Antibody Fv design against an actinomycete antibiotic biosynthesis monooxygenase

This site posed a mixed chemical problem: arginines and acidic residues, which are costly to bury without partners, lay beside nonpolar side chains on a loop and its neighboring helices and strands. The target was an antibiotic biosynthesis monooxygenase from Actinomycetes. All structures and outcomes here were computed, and none rests on a binding measurement.

Target sequence: MSGEVRVLVHHHAEEPEEIRRAYHEVSSALAGVPGMLGNELLESVAGRPGFVVLSRWRDLRSFLAWEQGAEHRRSTAPLRPYQDRDLPVPYAIYQVSAAY

Starting Fv: VH: EVQLQQSGPELVQPGASVKISCKTSGYDITDHSMHWVKQSHGKSLEWIGGIYQKVGEISYKQSFKDKATLTVDKSSSTAYMELNSLTSEDSAVYYCATNKEYYWGQGTLVTVSA VL: DILLTQSPAILSVSPGERVSFSCRASQSVLGYLHWFQQRINGSPRLLIEYTDDLASGIPSRFSGSGSGTDFTLTINSVESEDIADYYCQQTAILPQTFGSGTKLEIK

A model of the two together, with the target as the first chain:
Amino acid sequence: MSGEVRVLVHHHAEEPEEIRRAYHEVSSALAGVPGMLGNELLESVAGRPGFVVLSRWRDLRSFLAWEQGAEHRRSTAPLRPYQDRDLPVPYAIYQVSAAY
Amino acid sequence: EVQLQQSGPELVQPGASVKISCKTSGYDITDHSMHWVKQSHGKSLEWIGGIYQKVGEISYKQSFKDKATLTVDKSSSTAYMELNSLTSEDSAVYYCATNKEYYWGQGTLVTVSA
Amino acid sequence: DILLTQSPAILSVSPGERVSFSCRASQSVLGYLHWFQQRINGSPRLLIEYTDDLASGIPSRFSGSGSGTDFTLTINSVESEDIADYYCQQTAILPQTFGSGTKLEIK
């Protein structure tokens, strides 16, 4: 648990089903990524509309290795058009500090 | 077609304020963030700040926090930047730019007389 | 603030040559690195978004590559209309920052 990382990337589209379709396409291609523990598509149910793709990683190093690799660019291409460009910072990266 | 039309050139005295307008067409101004950029005399571009209408936030570069004020008027589809307490260091071309495919205005020259 | 260092300051090439522009970031920008063209008396125009995504309406002779801190814009066969200044921009960490630019000259 110590050192695990959570990466949140905000997404928005006029047609939400486009994001769901893109997410399933991307996630089906992510099998076997070293250090990836899983991912989820979160849909806002209150507050600001939109989606978050939450990925879970063994450590920051494994996330950065994947993010900087060519496979990341190819695999995530279907979701990139839907990243929310209208936020001051389009992502958040957290290290797990405690868990129960 | 997205267009950003900025107000014309300004010649002002030190200590004055100026308010630059950026009128948008071809999209809903509240659907995309608006950014302002300074370009001094052929030098690199400097981000001043952005107004993020969808989340109700405004972010400024620290050096512009007390210099610039960003607003948007939805009814006129116009973004504004006000620069206060002008000095010769503020003489530059100022651009507005939308995050909708990064369209830019034509620029507004501000000249602060010495 | 993230410093973007562009090199060289001036590139001078013949038509049809391949040219590359360098942009180095003072820390990782997670691929949120964009490239703009600015012709004389013009406004900046987006060429490449997110490291290597070619912008709409931009000729395929333009491409981007890189990761982390080192990024490259490439024109694989330079044309006379490509005379301009080229800038990189990062949007990963506020404040957003731009590189100092590289001027492309055609012999």
């Amino acid at each position: 648990m110590s050192g695990e990382v959570r990466v949140l990337v905000h997404h928005h589209a006029e047609e939400p089903e486009e994001i769901r379709r893109a997410y399933h396409e991307v996630s089906s291609a992510l099998a076997g990524v070293p250090g990836m523990l899983g991912n989820e598509l979160l849909e806002s149910v209150a507050g600001r509309p939109g989606f978050v793709v939450l990925s879970r990683w063994r450590d920051l190093r494994s996330f950065l290795a994947w993010e900087q690799g060519a496979e990341h660019r190819r695999s995530t291409a279907p979701l990139r058009p839907y990243q929310d460009r209208d936020l001051p910072v389009p992502y958040a990266i957290y290290q797990v500090s405690a868990a129960y | 077609e997205v267009q950003l039309q900025q107000s014309g050139p300004e010649l002002v005295q030190p200590g004055a304020s100026v308010k630059i307008s950026c009128k948008t067409s071809g999209y809903d101004i509240t659907d995309h963030s608006m950014h302002w950029v300074k370009q001094s005399h052929g030098k690199s571009l400097e981000w001043i700040g952005g107004i993020y209408q969808k989340v109700g936030e405004i972010s400024y570069k620290q050096s512009f926090k007390d210099k610039a004020t960003l607003t948007v008027d939805k009814s006129s589809s116009t973004a504004y930047m006000e620069l206060n307490s002008l000095t010769s260091e503020d003489s530059a071309v100022y651009y507005c730019a939308t995050n909708k495919e990064y369209y830019w205005g034509q620029g507004t020259l501000v000249t602060v007389s010495a | 603030d993230i410093l973007l260092t562009q090199s060289p300051a001036i590139l001078s090439v013949s038509p049809g040559e391949r040219v590359s522009f360098s942009c180095r970031a003072s820390q990782s920008v997670l691929g949120y690195l964009h490239w703009f063209q600015q012709r004389i008396n013009g406004s900046p125009r987006l060429l490449i978004e997110y490291t290597d995504d070619l912008a709409s309406g931009i000729p395929s002779r333009f491409s981007g590559s890189g990761s982390g801190t080192d990024f490259t814009l490439t024109i694989n066969s330079v044309e006379s209309e490509d005379i301009a200044d080229y800038y990189c921009q990062q949007t990963a960490i506020l404040p957003q920052t731009f590189g100092s630019g590289t001027k492309l000259e055609i012999k």

HC and LC mark the binder's heavy and light chains, each numbered sequentially rather than by an antibody scheme. Each design was made from the running best and compared with it.

1. LC Y32L+D53L+A92I+L94Y changed four contacts. Y32 had rested on target P90 and Y91, D53 had paired with target R80, A92 had made a backbone hydrogen bond to target Y91, and L94 had covered target P88 and V89. The design ranked far worse than the start and was dropped. No reliable pose emerged, so no single mutation could be blamed.

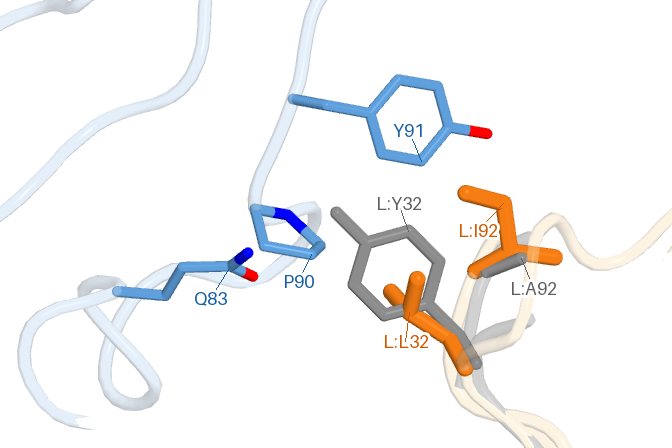
LC Y32L+A92I laid onto the starting pose near target Q83, P90 and Y91, with old side chains gray, new ones orange and target residues blue. In every panel, a dashed line is a polar contact in that particular model; the text goes by what most predictions agree on, which may be fewer bonds.

2. LC Q96Y replaced a CDR-L3 glutamine that had no stable target contact. It scored far above the start and became the running best. The tyrosine hydrogen-bonded to the backbone of target P88, probably because its longer, rigid side chain could reach a carbonyl that glutamine could not. The gain came despite HC H32 and S33 losing bonds to target D86.

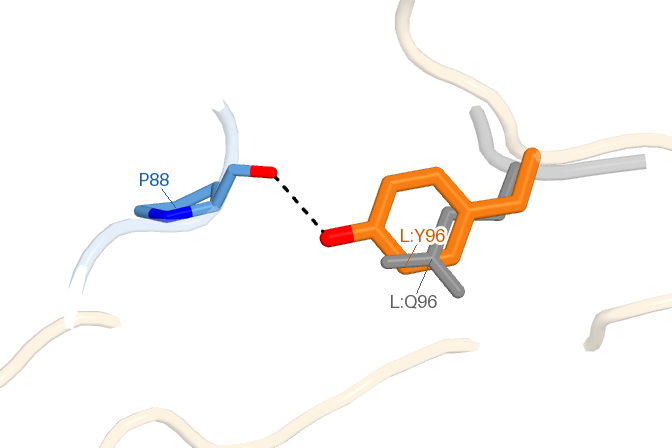
LC Q96Y beside target P88.

3. HC N99P removed a CDR-H3 hydrogen bond to the backbone of target R85. The mutation was computed to be favorable and was kept. Proline lay against R85, and HC H32 and S33 regained their bonds to target D86. The ring may have stiffened CDR-H3 in a shape that suited this target loop.

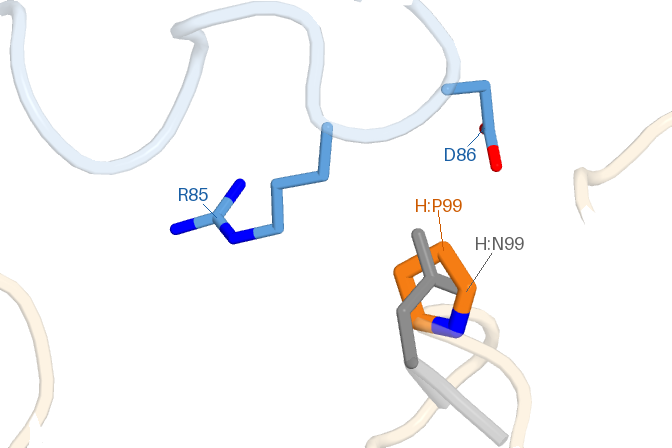
HC N99P with target R85 and D86.

4. HC P99Q and LC E49Y altered both the proline against target R85 and the framework glutamate that formed a salt bridge with it. The pair ranked worse and was discarded. Both new residues touched R85, but the salt bridge disappeared, as did a hydrogen bond from HC Y102. Losing the arginine's countercharge was a plausible cause, though the proline's removal may also have mattered.

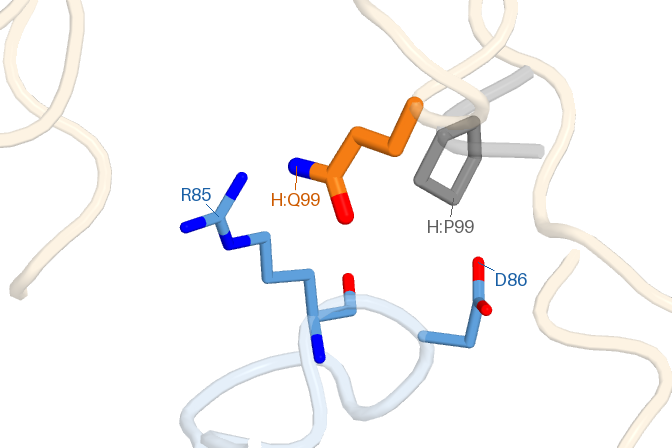
HC P99Q with target R85 and D86.

5. LC L30F+Y50I+T51L+A92L placed nonpolar side chains at four positions. L30 had contacted target E67 and Y91, T51 had grazed target R73, and Y50 and A92 had made backbone hydrogen bonds to target R73 and Y91, respectively. Scoring far below the running best, the design was set aside. Its placement on the target was too uncertain to explain why.

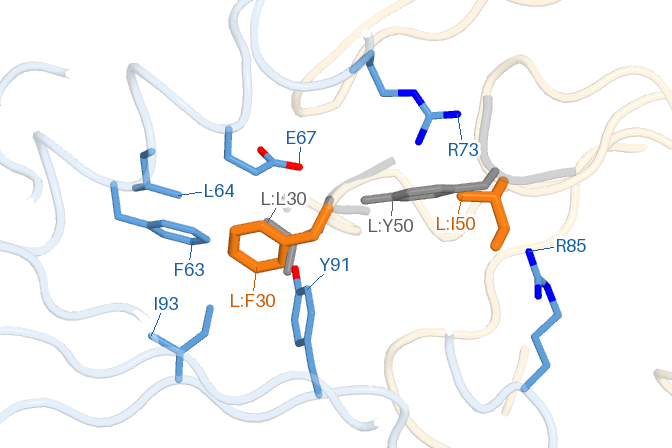
LC L30F+Y50I with target F63, L64, E67, R73, R85, Y91 and I93.

6. HC Y52F+K100G came with LC T51V+D52S. Y52 had lain on target L87 and P88, K100 had brushed target E14, T51 had grazed target R73, and D52 had paired with target R73 and R80. The design ranked better, and all four mutations were carried forward. F52 preserved the nonpolar contact and V51 settled against R73, while G100 and S52 made only slight contact. The D52 salt bridges were apparently dispensable here, but no mutation could be credited alone.

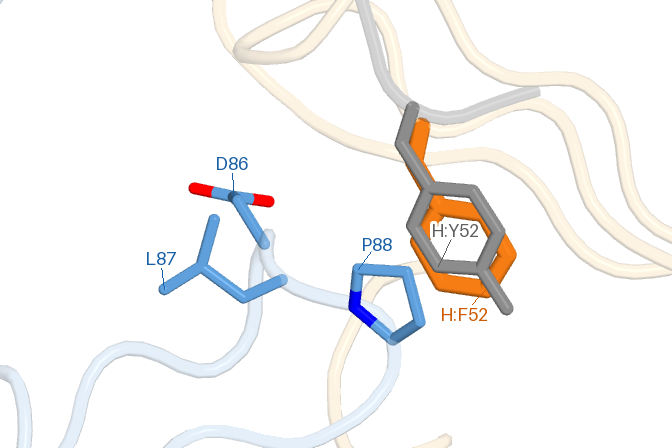
HC Y52F with target D86, L87 and P88.

7. HC S33G+Y102E was combined with LC L30A+Y96D. S33 had made a backbone hydrogen bond to target D86, Y102 had lacked a persistent contact, L30 had touched target E67 and Y91, and Y96 had bonded to target P88. The set was computed to be strongly unfavorable and was dropped. G33 and A30 hardly reached the target, and neither new acid found a partner. Giving up several contacts at once, including the one gained in design 2, probably explained the drop.

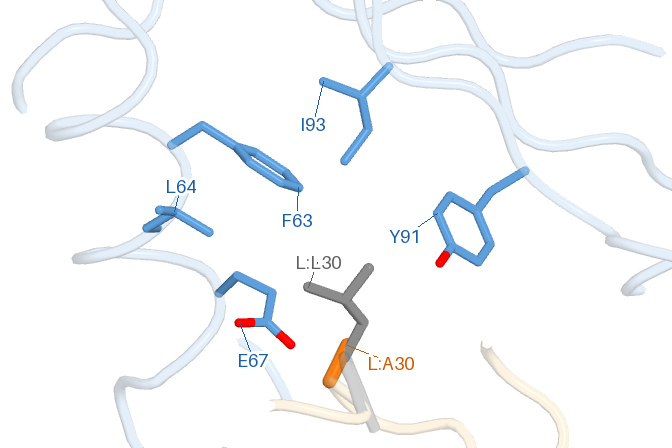
LC L30A with target F63, L64, E67, Y91 and I93.

8. LC A92L enlarged the CDR-L3 alanine whose backbone bonded to target Y91. It ranked far worse and was not kept. Leucine touched Y91, but the hydrogen bond vanished and LC Y32 lost contact with target Q83. The extra bulk probably pushed the backbones apart, which may also have contributed in designs 1 and 5.

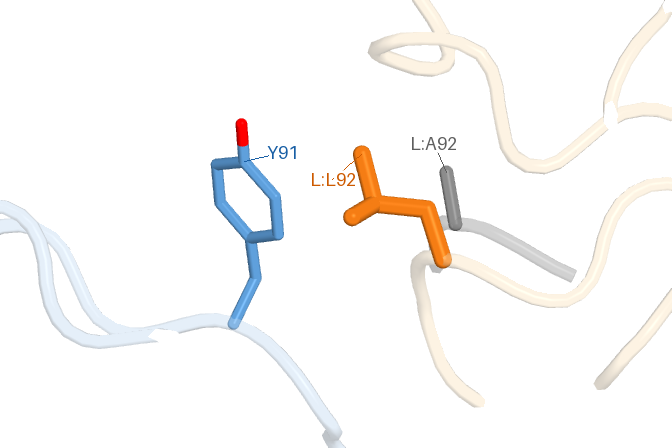
LC A92L beside target Y91.

9. HC D31K+E101F removed two acids: D31 had only grazed target D86, and E101 had held no lasting contact. The design scored above the running best and replaced it. Neither new residue engaged the target appreciably, although HC S33, LC Y50 and LC Y96 gained contacts with target D86, R85 and P88, respectively. Less negative charge near D86 may have helped, but direct contacts did not explain the gain.

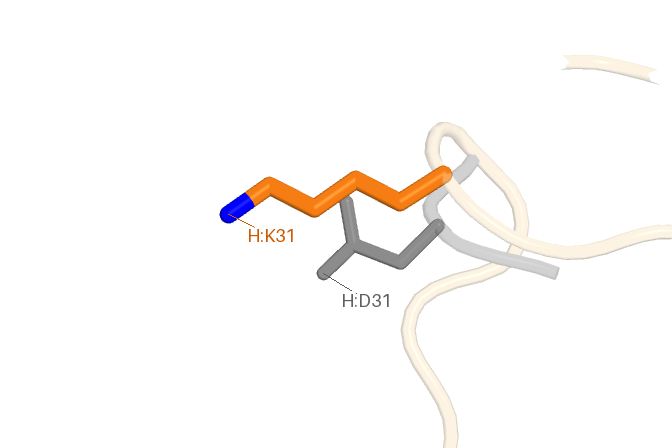
HC D31K, with no target residue close enough to be drawn.

10. HC F52H+G100N accompanied LC Y32M+Y50R. F52 had covered target L87 and P88, and G100 had brushed target R85. Y32 had bonded to target Q83 and rested on P90 and Y91, while Y50 had lain along target R80, Q83 and R85. The result ranked far worse and was discarded. Without a dependable pose, the loss of three aromatic contacts and the placement of an arginine near other arginines remained only suspected causes.

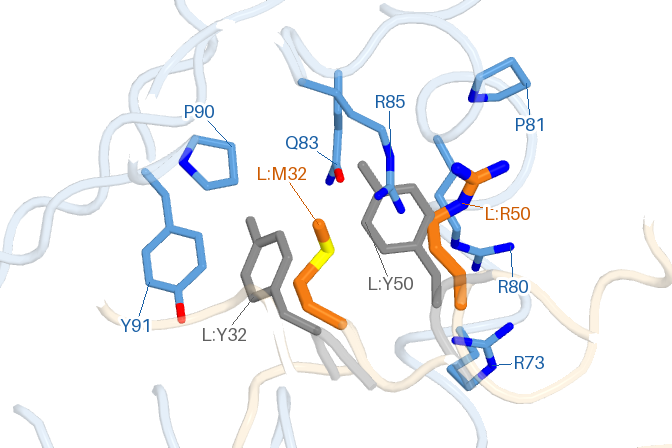
LC Y50R+Y32M with target R73, R80, P81, Q83, R85, P90 and Y91.

11. LC Y50L exchanged the tyrosine along target R80, Q83 and R85 for leucine. It scored about level with the running best, which was retained. L50 touched R80 and made a backbone hydrogen bond to target R73, perhaps offsetting the contacts it gave up.

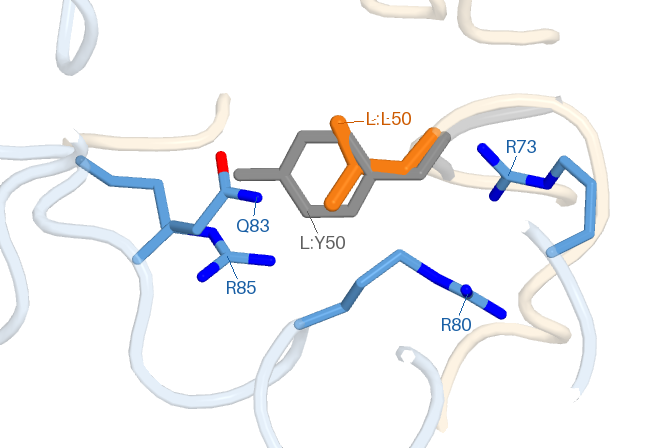
LC Y50L with target R73, R80, Q83 and R85.

12. HC Y102F and LC L30M changed a tyrosine that now hydrogen-bonded to target R85 and the leucine on target E67 and Y91. The ranking was essentially unchanged, and neither was adopted. F102 still touched R85, without the bond, and M30 additionally reached target F63 and I93. LC G31 and S67 lost hydrogen bonds to target E67 and Q68, so gains and losses may have canceled.

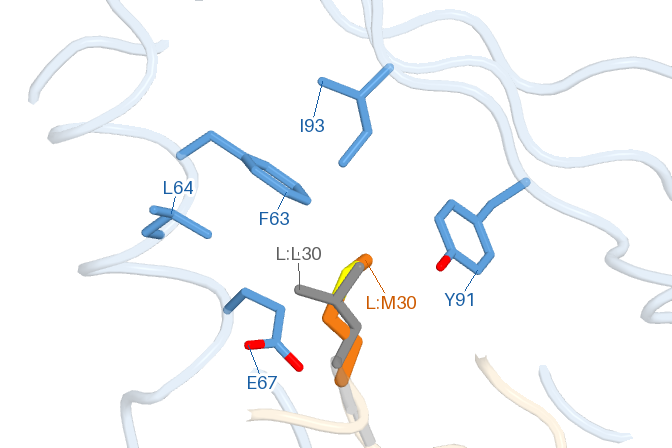
LC L30M with target F63, L64, E67, Y91 and I93.

13. LC L30Q put an amide in place of the leucine against target E67 and Y91. This was computed to be unfavorable, and leucine stayed. Glutamine touched the same residues, but the LC G31 bond to E67 was lost. A polar group probably suited this partly hydrophobic patch poorly.

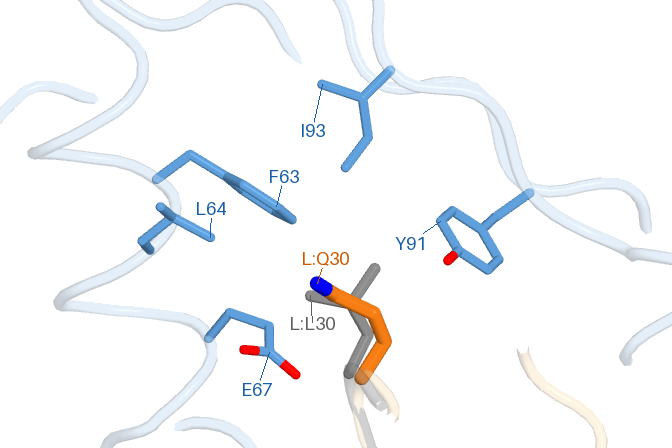
LC L30Q with target F63, L64, E67, Y91 and I93.

14. LC G31K+E49N changed the glycine whose backbone bonded to target E67 and the glutamate paired with target R85. The design scored below the running best and was dropped. K31 kept the backbone bond, but N49 offered R85 only a neutral hydrogen bond, and HC Y102 lost contact with that arginine. As in design 4, the missing salt bridge was a likely cause, though it was not tested alone.

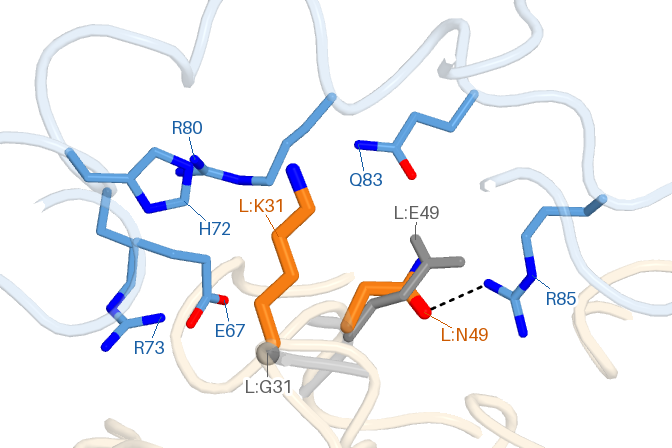
LC G31K+E49N with target E67, H72, R73, R80, Q83 and R85.

15. HC F52R introduced a charge where the CDR-H2 ring covered target L87 and P88. It ranked worse and was not adopted. Arginine touched target D86 instead and came close to target R48, while HC K54 lost its salt bridge to target D84. Repulsion and the lost nonpolar contact probably both counted.

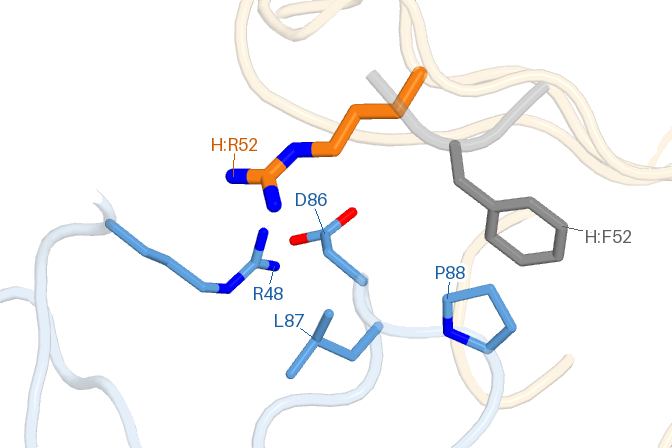
HC F52R with target R48, D86, L87 and P88.

16. HC P99D substituted an acid for the proline against target R85 and D86. The mutation was computed to be unfavorable, so proline remained. Aspartate touched both residues without forming a salt bridge to R85, and its charge sat near D86, which probably repelled it.

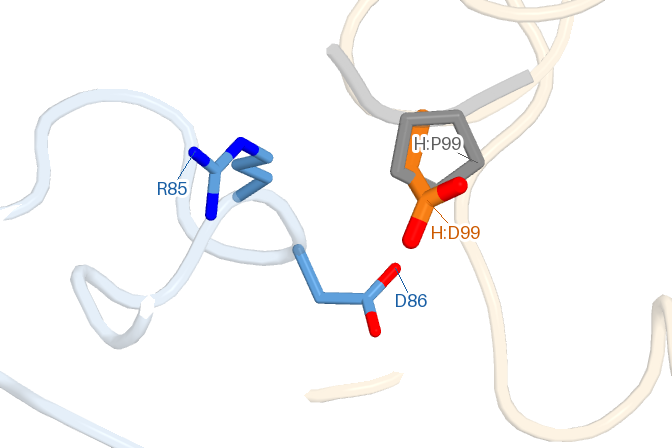
HC P99D with target R85 and D86.

17. LC L30F replaced the leucine on target E67 and Y91 with an aromatic ring. It scored about the same, leaving the running best in place. Phenylalanine also reached target L64 and I93, and LC S52 bonded to target R73, but the LC G31 bond to E67 was lost. As with methionine, broader contact seemed to bring no net benefit.

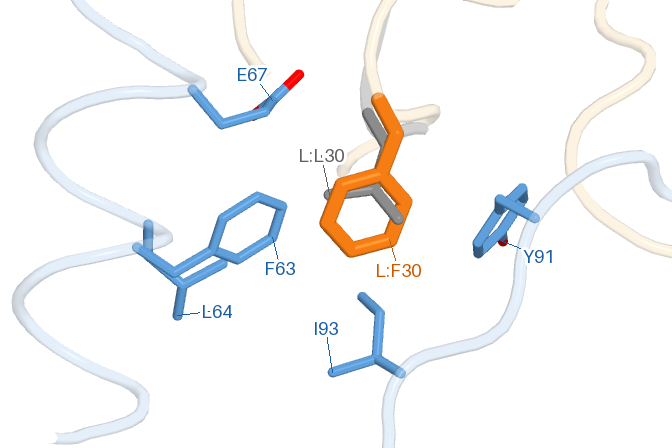
LC L30F with target F63, L64, E67, Y91 and I93.

18. LC A92P put proline at the position whose backbone bonded to target Y91. It ranked worse and was discarded. Proline touched Y91 without the hydrogen bond, and LC L94 lost contact with target P88. Like leucine, it probably disturbed the close backbone approach that alanine allowed.

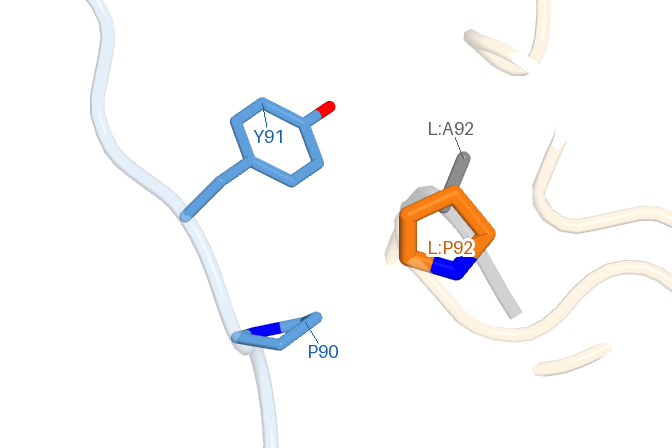
LC A92P with target P90 and Y91.

Design 9 was the overall best. It ranked far better than the start, had a confidently predicted interface, and carried HC D31K+Y52F+N99P+K100G+E101F and LC T51V+D52S+Q96Y.

Final Fv: VH: EVQLQQSGPELVQPGASVKISCKTSGYDITKHSMHWVKQSHGKSLEWIGGIFQKVGEISYKQSFKDKATLTVDKSSSTAYMELNSLTSEDSAVYYCATPGFYYWGQGTLVTVSA VL: DILLTQSPAILSVSPGERVSFSCRASQSVLGYLHWFQQRINGSPRLLIEYVSDLASGIPSRFSGSGSGTDFTLTINSVESEDIADYYCQQTAILPYTFGSGTKLEIK

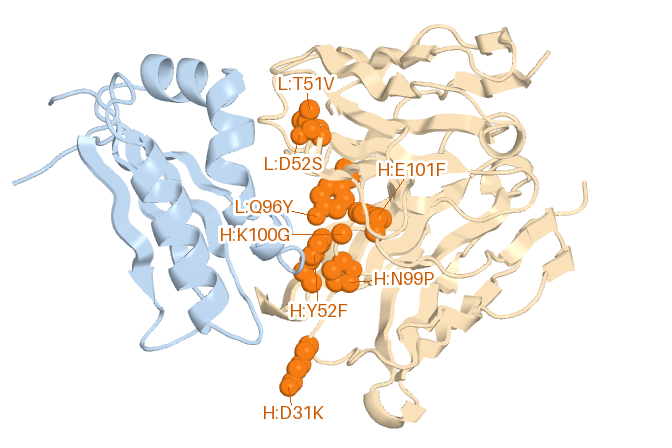
The final complex, with the target pale blue, the binder pale orange and side chains that differ from the start as orange spheres.

The predictions favored a binder built around the target stretch from Q83 to Y91. Single mutations supported tyrosine at LC 96 to reach the backbone of target P88, proline at HC 99 against target R85 and D86, and a small alanine at LC 92 to preserve the bond to target Y91. They also favored an uncharged ring at HC 52 over target L87 and P88, and a hydrophobic residue at LC 30, where leucine was sufficient. Combined mutations suggested keeping the LC E49 countercharge for target R85, while LC 50 accepted tyrosine or leucine. HC H32 and S33 at target D86, HC K54 at target D84, LC Y32 at target Q83 and LC D53 at target R80 supplied further polar contacts, though none was tested alone. The predictions disfavored bulk or proline at LC 92, a polar amide at LC 30, an acid beside target D86 and an arginine beside target R48.